The target is thioredoxin from Bacillales.

Target sequence: MVKELRANEFDTLVKAEEKPVVLKFTADWCPGCKQLAPIVESVAEELEEEIAFYHVDVDEELEFAQQYQVMSIPTLILFKNGEEADRVTAPEASEEVVRDFSSQ

Starting nanobody, numbered sequentially along the chain: EVQLVESGGGVVQPGGSLRLSCAASGFTVSTYNMYWYRQAAGIERELIAAIRLNAPPAYVDSVKGRFTISRDNSENTMYLQMNSLRAEDTGLYYCATMMLDPGRYLRRYWGQGTLVTVSS

The two are predicted to dock like this:
Amino acid sequence: MVKELRANEFDTLVKAEEKPVVLKFTADWCPGCKQLAPIVESVAEELEEEIAFYHVDVDEELEFAQQYQVMSIPTLILFKNGEEADRVTAPEASEEVVRDFSSQ
Amino acid sequence: EVQLVESGGGVVQPGGSLRLSCAASGFTVSTYNMYWYRQAAGIERELIAAIRLNAPPAYVDSVKGRFTISRDNSENTMYLQMNSLRAEDTGLYYCATMMLDPGRYLRRYWGQGTLVTVSS
Repeated sequence: MVKELRANEFDTLVKAEEKPVVLKFTADWCPGCKQLAPIVESVAEELEEEIAFYHVDVDEELEFAQQYQVMSIPTLILFKNGEEADRVTAPEASEEVVRDFSSQ
Repeated sequence: EVQLVESGGGVVQPGGSLRLSCAASGFTVSTYNMYWYRQAAGIERELIAAIRLNAPPAYVDSVKGRFTISRDNSENTMYLQMNSLRAEDTGLYYCATMMLDPGRYLRRYWGQGTLVTVSS
């Protein structure tokens, strides 16, 4: 299960992480987020040894989301070595799309 | 148009009770997370209670056990029942929600606030 990341955990869970990290910015009231959630869970389980996945609840972490200029949800951001490598907003809810985004 | 209107504030003695209401329009209260904030003089607004779609209600420690957040979907209204009020509960109380604005931007919406004064 993709774990929640709080803003104060970013340094330890993302910056210090040697594996690529995917953050999913989401909220439980968001229909597109609900459609994407099981897809990301499946991909996260498939790639658990290679890529770390977390979700960020924008209701709880709006300031953090704004810091990364996340203007809409769902949004995935890929981090490598603590730095943003890519992002996608409202991706197609398919395993191939999420896997390809996460593995680049 | 999204609107939140708070009511129910007033002057009350310590130990007393008040029930605040947040009437919502432009959206359905049952489909979003909703929040109560309070603002004492000279202090930033602080989150004090949340009613969430997929989790139990949450409260900050200073109000836990004394305040109860709830909603009535038929009235499209959120409530905050405040019991055992203390002087430090004095402040302006706001309800809030988060949603995508037209144009697909995240935005927090606020009411205008209702004043609660707990006078000793």

All structures and binding effects described here are computed predictions, not experimental measurements.

## Variant 1: M98V

Binder M98, in CDR3, rests against target W29 and L62. What does M98V do?

Prediction: A large gain, and this variant becomes the template. V98 packs against target D59 and L62. Binder L106 also reaches L62, and binder R108 forms a salt bridge with target E63, although hydrogen bonds from binder Y35 and R104 disappear. The compact side chain probably lets its neighbors settle closer.

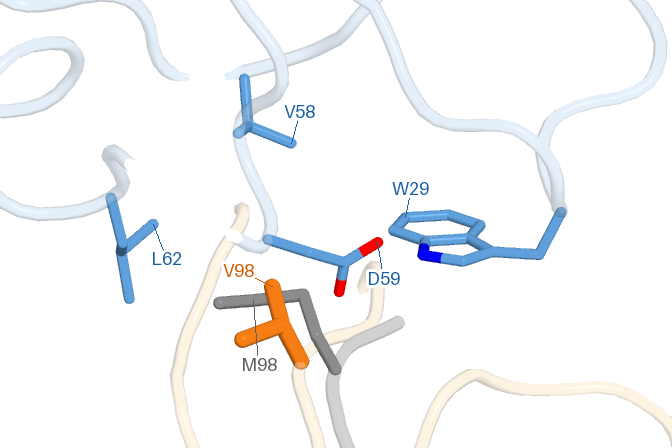
M98V with target W29, V58, D59 and L62 (old side chain gray, new orange, target blue). These views use one predicted model apiece and draw its polar contacts as dashes; the text counts only contacts that most of the models share.

## Variant 2: L106T

Binder L106, in CDR3, contacts target W29, V58, L62, M71 and I73, and shares a backbone hydrogen bond with M71. How does L106T fare?

Prediction: It scores far below the template. No reliable bound structure emerges, but threonine is probably too short and polar for this hydrophobic patch.

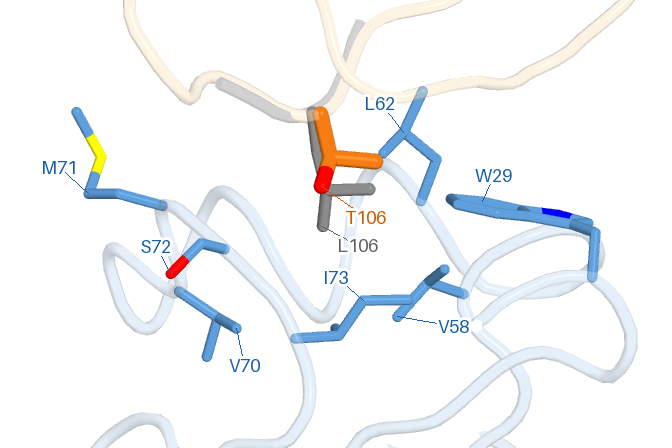
L106T amid target W29, V58, L62, M71 and I73.

## Variant 3: T31E

Binder T31, in CDR1, only grazes target W29. Does T31E matter?

Prediction: The edit is neutral. E31 remains just as peripheral, which may explain why its charge has little effect. The template keeps T31.

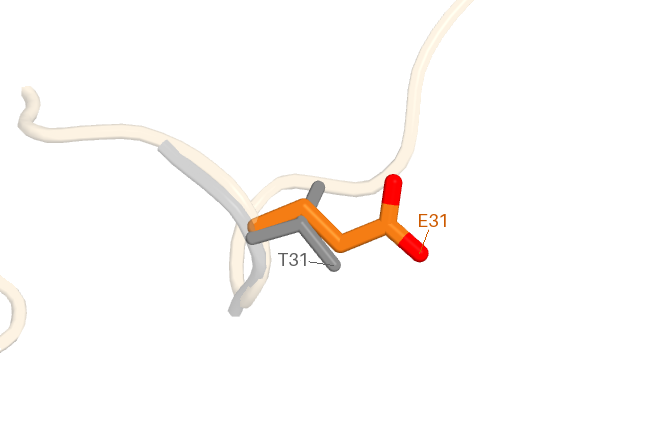
T31E, with no target residue close enough to draw.

## Variant 4: Y35K

In the template, binder Y35 of CDR1 makes only marginal contact with target D59. What follows from Y35K?

Prediction: Modelled binding is improved, and K35 joins V98 in the template. The lysine hydrogen-bonds to the backbone of target D59 and forms a salt bridge with target E60. A long, positively charged side chain appears to suit this acidic loop.

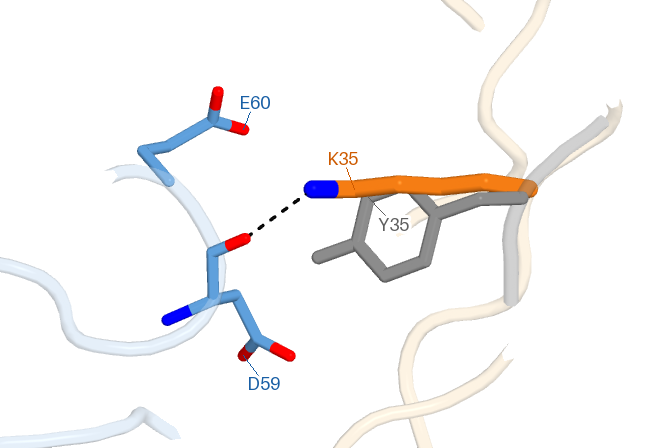
Y35K beside target D59 and E60.

## Variant 5: V98I

Binder V98 leans on target L62. What does the extra carbon of V98I do?

Prediction: Computed binding is essentially unchanged, so V98 stays. I98 contacts target D59 and L62, suggesting room for either branched hydrophobic residue.

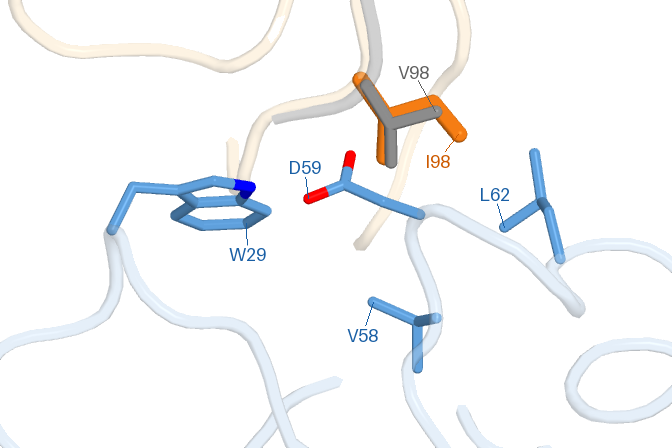
V98I with target W29, V58, D59 and L62.

## Variant 6: N33S

Binder N33, in CDR1, hydrogen-bonds to target D28 and D59 and packs against the latter. How does N33S compare?

Prediction: It scores below the template. S33 bonds only to D59, and binder N54 gains packing against target D28. Serine seems too short to bridge the aspartates.

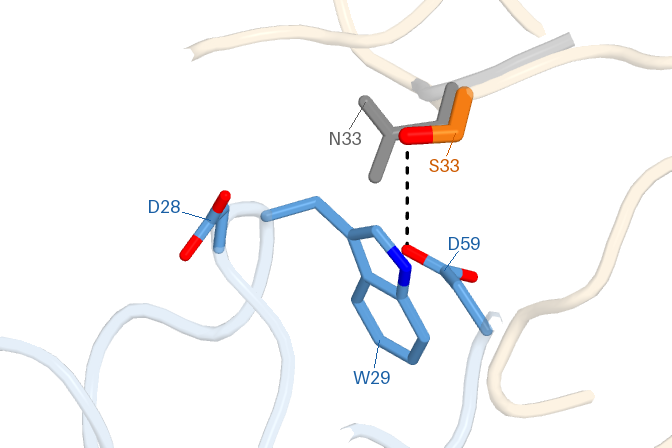
N33S near target D28, W29 and D59.

## Variant 7: V98T

Binder V98 presents a nonpolar surface to target L62. What happens with the similarly shaped V98T?

Prediction: Expected binding is reduced. T98 still touches L62, so the contacts alone do not explain the loss. Placing a hydroxyl in nonpolar surroundings may be costly.

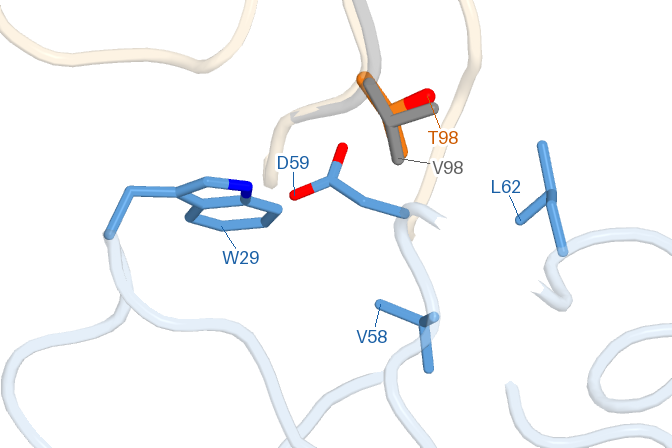
V98T with target W29, V58, D59 and L62.

## Variant 8: V98E

What if V98E puts a charge where binder V98 meets target L62?

Prediction: The edit is strongly deleterious, and the nanobody cannot be placed with confidence. Glutamate is probably unfavorable both against the leucine and near acidic target D59.

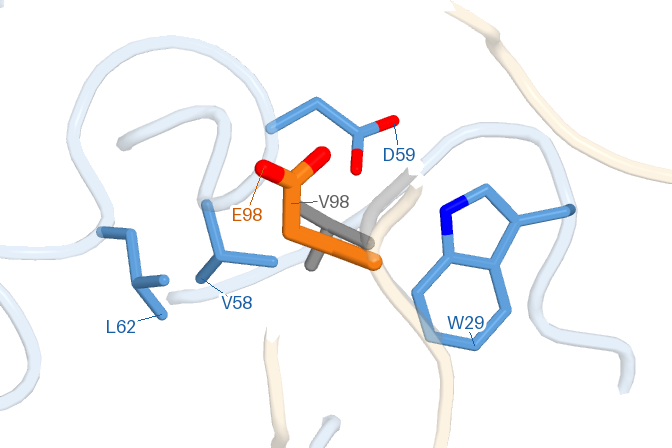
V98E with target W29, V58, D59 and L62.

## Variant 9: K35N

Binder K35 engages the backbone of target D59 and the charge of target E60. What is the effect of K35N?

Prediction: A large loss. N35 hardly reaches D59, and the salt bridge is gone. New hydrogen bonds, from binder N54 to target D28 and binder R108 to target D59, do not compensate. Lysine's reach and charge both seem useful.

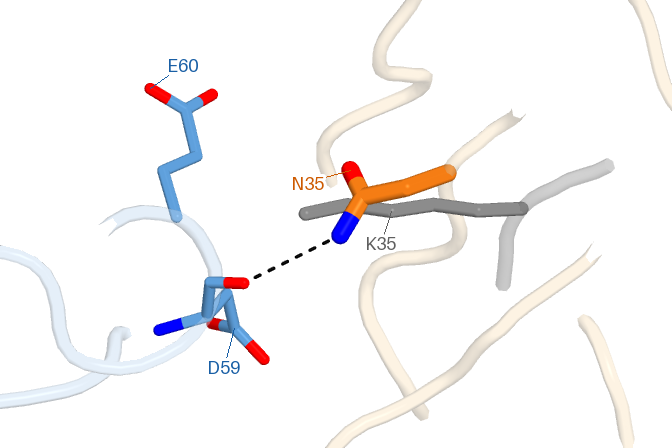
K35N beside target D59 and E60.

## Variant 10: R108W

Binder R108, in CDR3, lies against target L62 and pairs with target E63. How does R108W perform?

Prediction: It scores far below the template. W108 keeps the L62 contact but loses the salt bridge, and binder L106 slips off L62. Binder K35 and R52 gain salt bridges to target D59 and E60, respectively, but these apparently cannot replace what arginine provides.

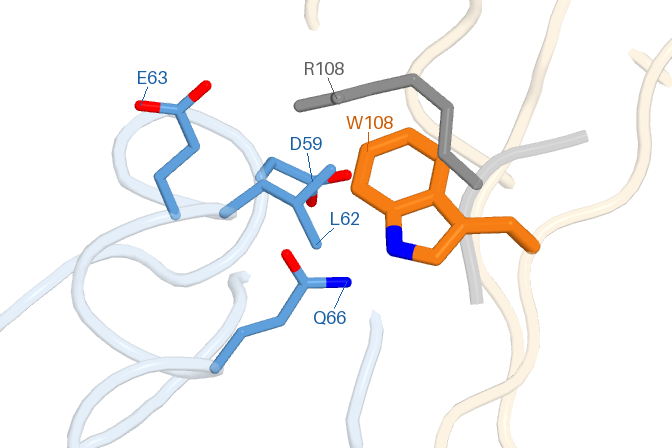
R108W near target D59, L62, E63 and Q66.

## Variant 11: L100D and L106V

In CDR3, binder L100 contacts target W29, S72 and I73, while binder L106 covers the hydrophobic patch and bonds to the target M71 backbone. What do L100D and L106V do together?

Prediction: The pair is deleterious. D100 still touches W29 and S72 and hydrogen-bonds to the I73 backbone. V106 packs only against target L62, and its backbone bonds to target Q66 and V70 instead. Reduced hydrophobic coverage is a plausible cause, though neither edit is tested alone.

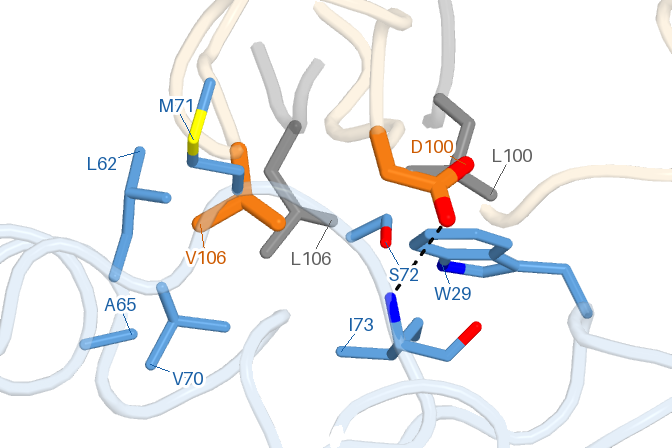
L100D and L106V with target W29, L62, V70, M71, S72 and I73.

## Variant 12: N33G and M99L

Binder N33 bridges target D28 and D59, whereas binder M99, in CDR3, merely brushes target W29. What comes of combining N33G and M99L?

Prediction: Modelled binding is reduced. Both new residues only skim W29, and binder L106 loses contact with target I73. The missing asparagine hydrogen bonds could explain this, as with N33S, but the two edits' effects cannot be separated.

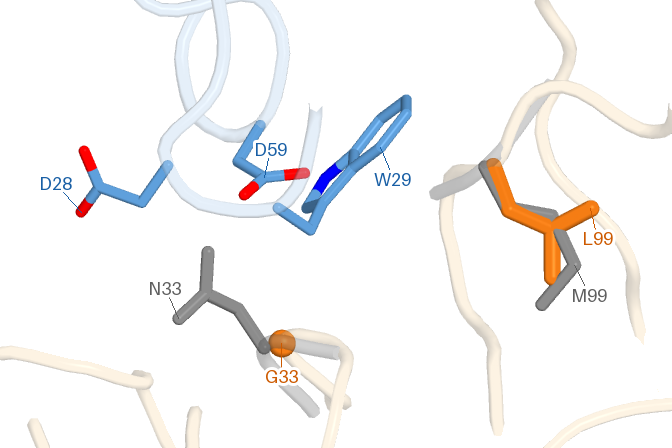
N33G and M99L near target D28, W29 and D59.

## Variant 13: M99Y

Binder M99 has little contact with target W29. Does the aromatic ring of M99Y make a difference?

Prediction: The edit is neutral and is not kept. Y99 scarcely touches W29, and binder L106 loses its contact with target I73. Position 99 seems to contribute little directly.

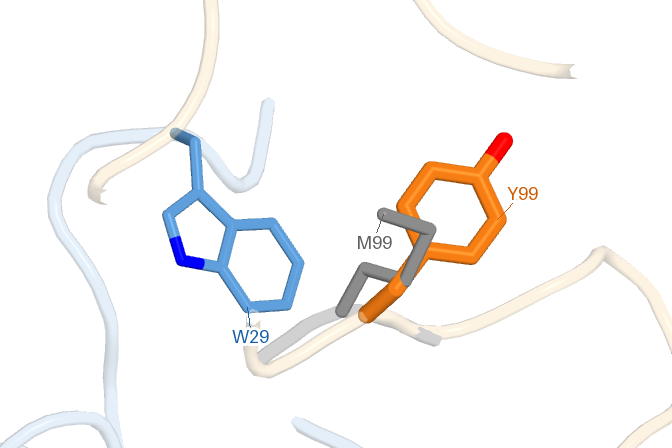
M99Y beside target W29.

## Variant 14: L100G

Binder L100 sits against target W29, S72 and I73. What happens when L100G removes its side chain?

Prediction: The variant scores about level with the template, which keeps L100. G100 forms a backbone hydrogen bond with I73 and binder D101 moves onto W29, while binder L106 loses contact with both. The rearranged loop may offset the lost packing.

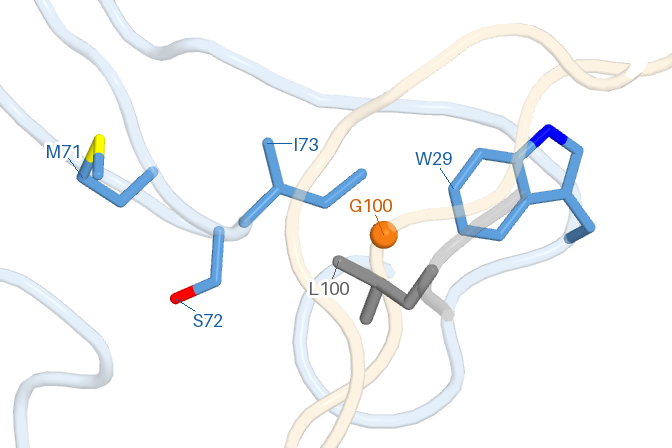
L100G with target W29, M71, S72 and I73.

## Variant 15: N33I

Binder N33 offers its amide to target D28 and D59. How does N33I, similar in size but nonpolar, compare?

Prediction: Computed binding is greatly reduced. I33 packs against D59 without hydrogen bonding, and binder N54 also loses its bond to D28. Isoleucine probably crowds the carboxylates while offering them no polar partner.

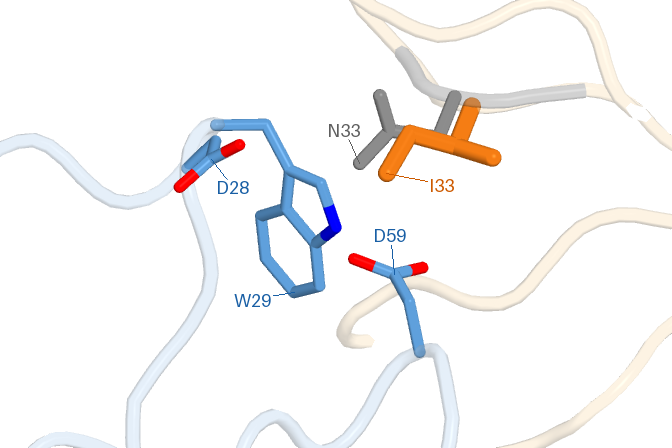
N33I near target D28, W29 and D59.

## Variant 16: T31D and G103R

Binder T31 lies at the fringe of target W29, and binder G103, in CDR3, has no consistent target contact. What results from T31D with G103R?

Prediction: The pair is beneficial, and both edits enter the template. D31 stays peripheral, R103 finds no steady partner, and binder L100 loses contact with target S72. These contacts do not explain the gain, and neither edit can be credited alone.

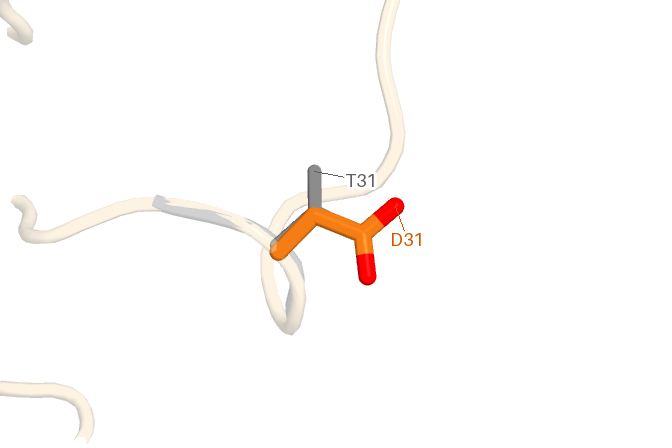
T31D, with no target residue close enough to draw.

## The resulting design

The best predicted binder carries T31D, Y35K, M98V and G103R. It scores far above the starting nanobody, and its interface is modelled with confidence.

Final sequence: EVQLVESGGGVVQPGGSLRLSCAASGFTVSDYNMKWYRQAAGIERELIAAIRLNAPPAYVDSVKGRFTISRDNSENTMYLQMNSLRAEDTGLYYCATVMLDPRRYLRRYWGQGTLVTVSS

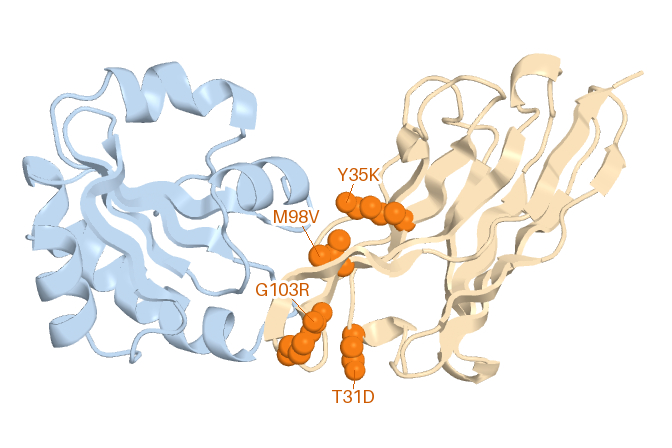
The final complex, with the target pale blue, the binder pale orange and the side chains changed from the start as orange spheres.

## What this target wants

The predictions favor hydrophobic coverage of target W29, V58, L62, M71 and I73. Binder L106 is central, supported by Y32, L53, L100 and Y105, with valine or isoleucine preferred at position 98.

Around that patch, they favor polar partners for the target's acidic residues: binder N33 bridging D28 and D59, binder N54 bonding to D28, binder K35 reaching the D59–E60 loop, and binder R108 pairing with E63. Binder positions 31, 99 and 100 tolerate the single edits tried, while D31 and R103 are favored as a pair for unclear reasons.

The predictions argue against polar or acidic residues at binder position 98, a short polar residue at 106, smaller or nonpolar replacements for N33, and removing the positive charge at 35 or 108.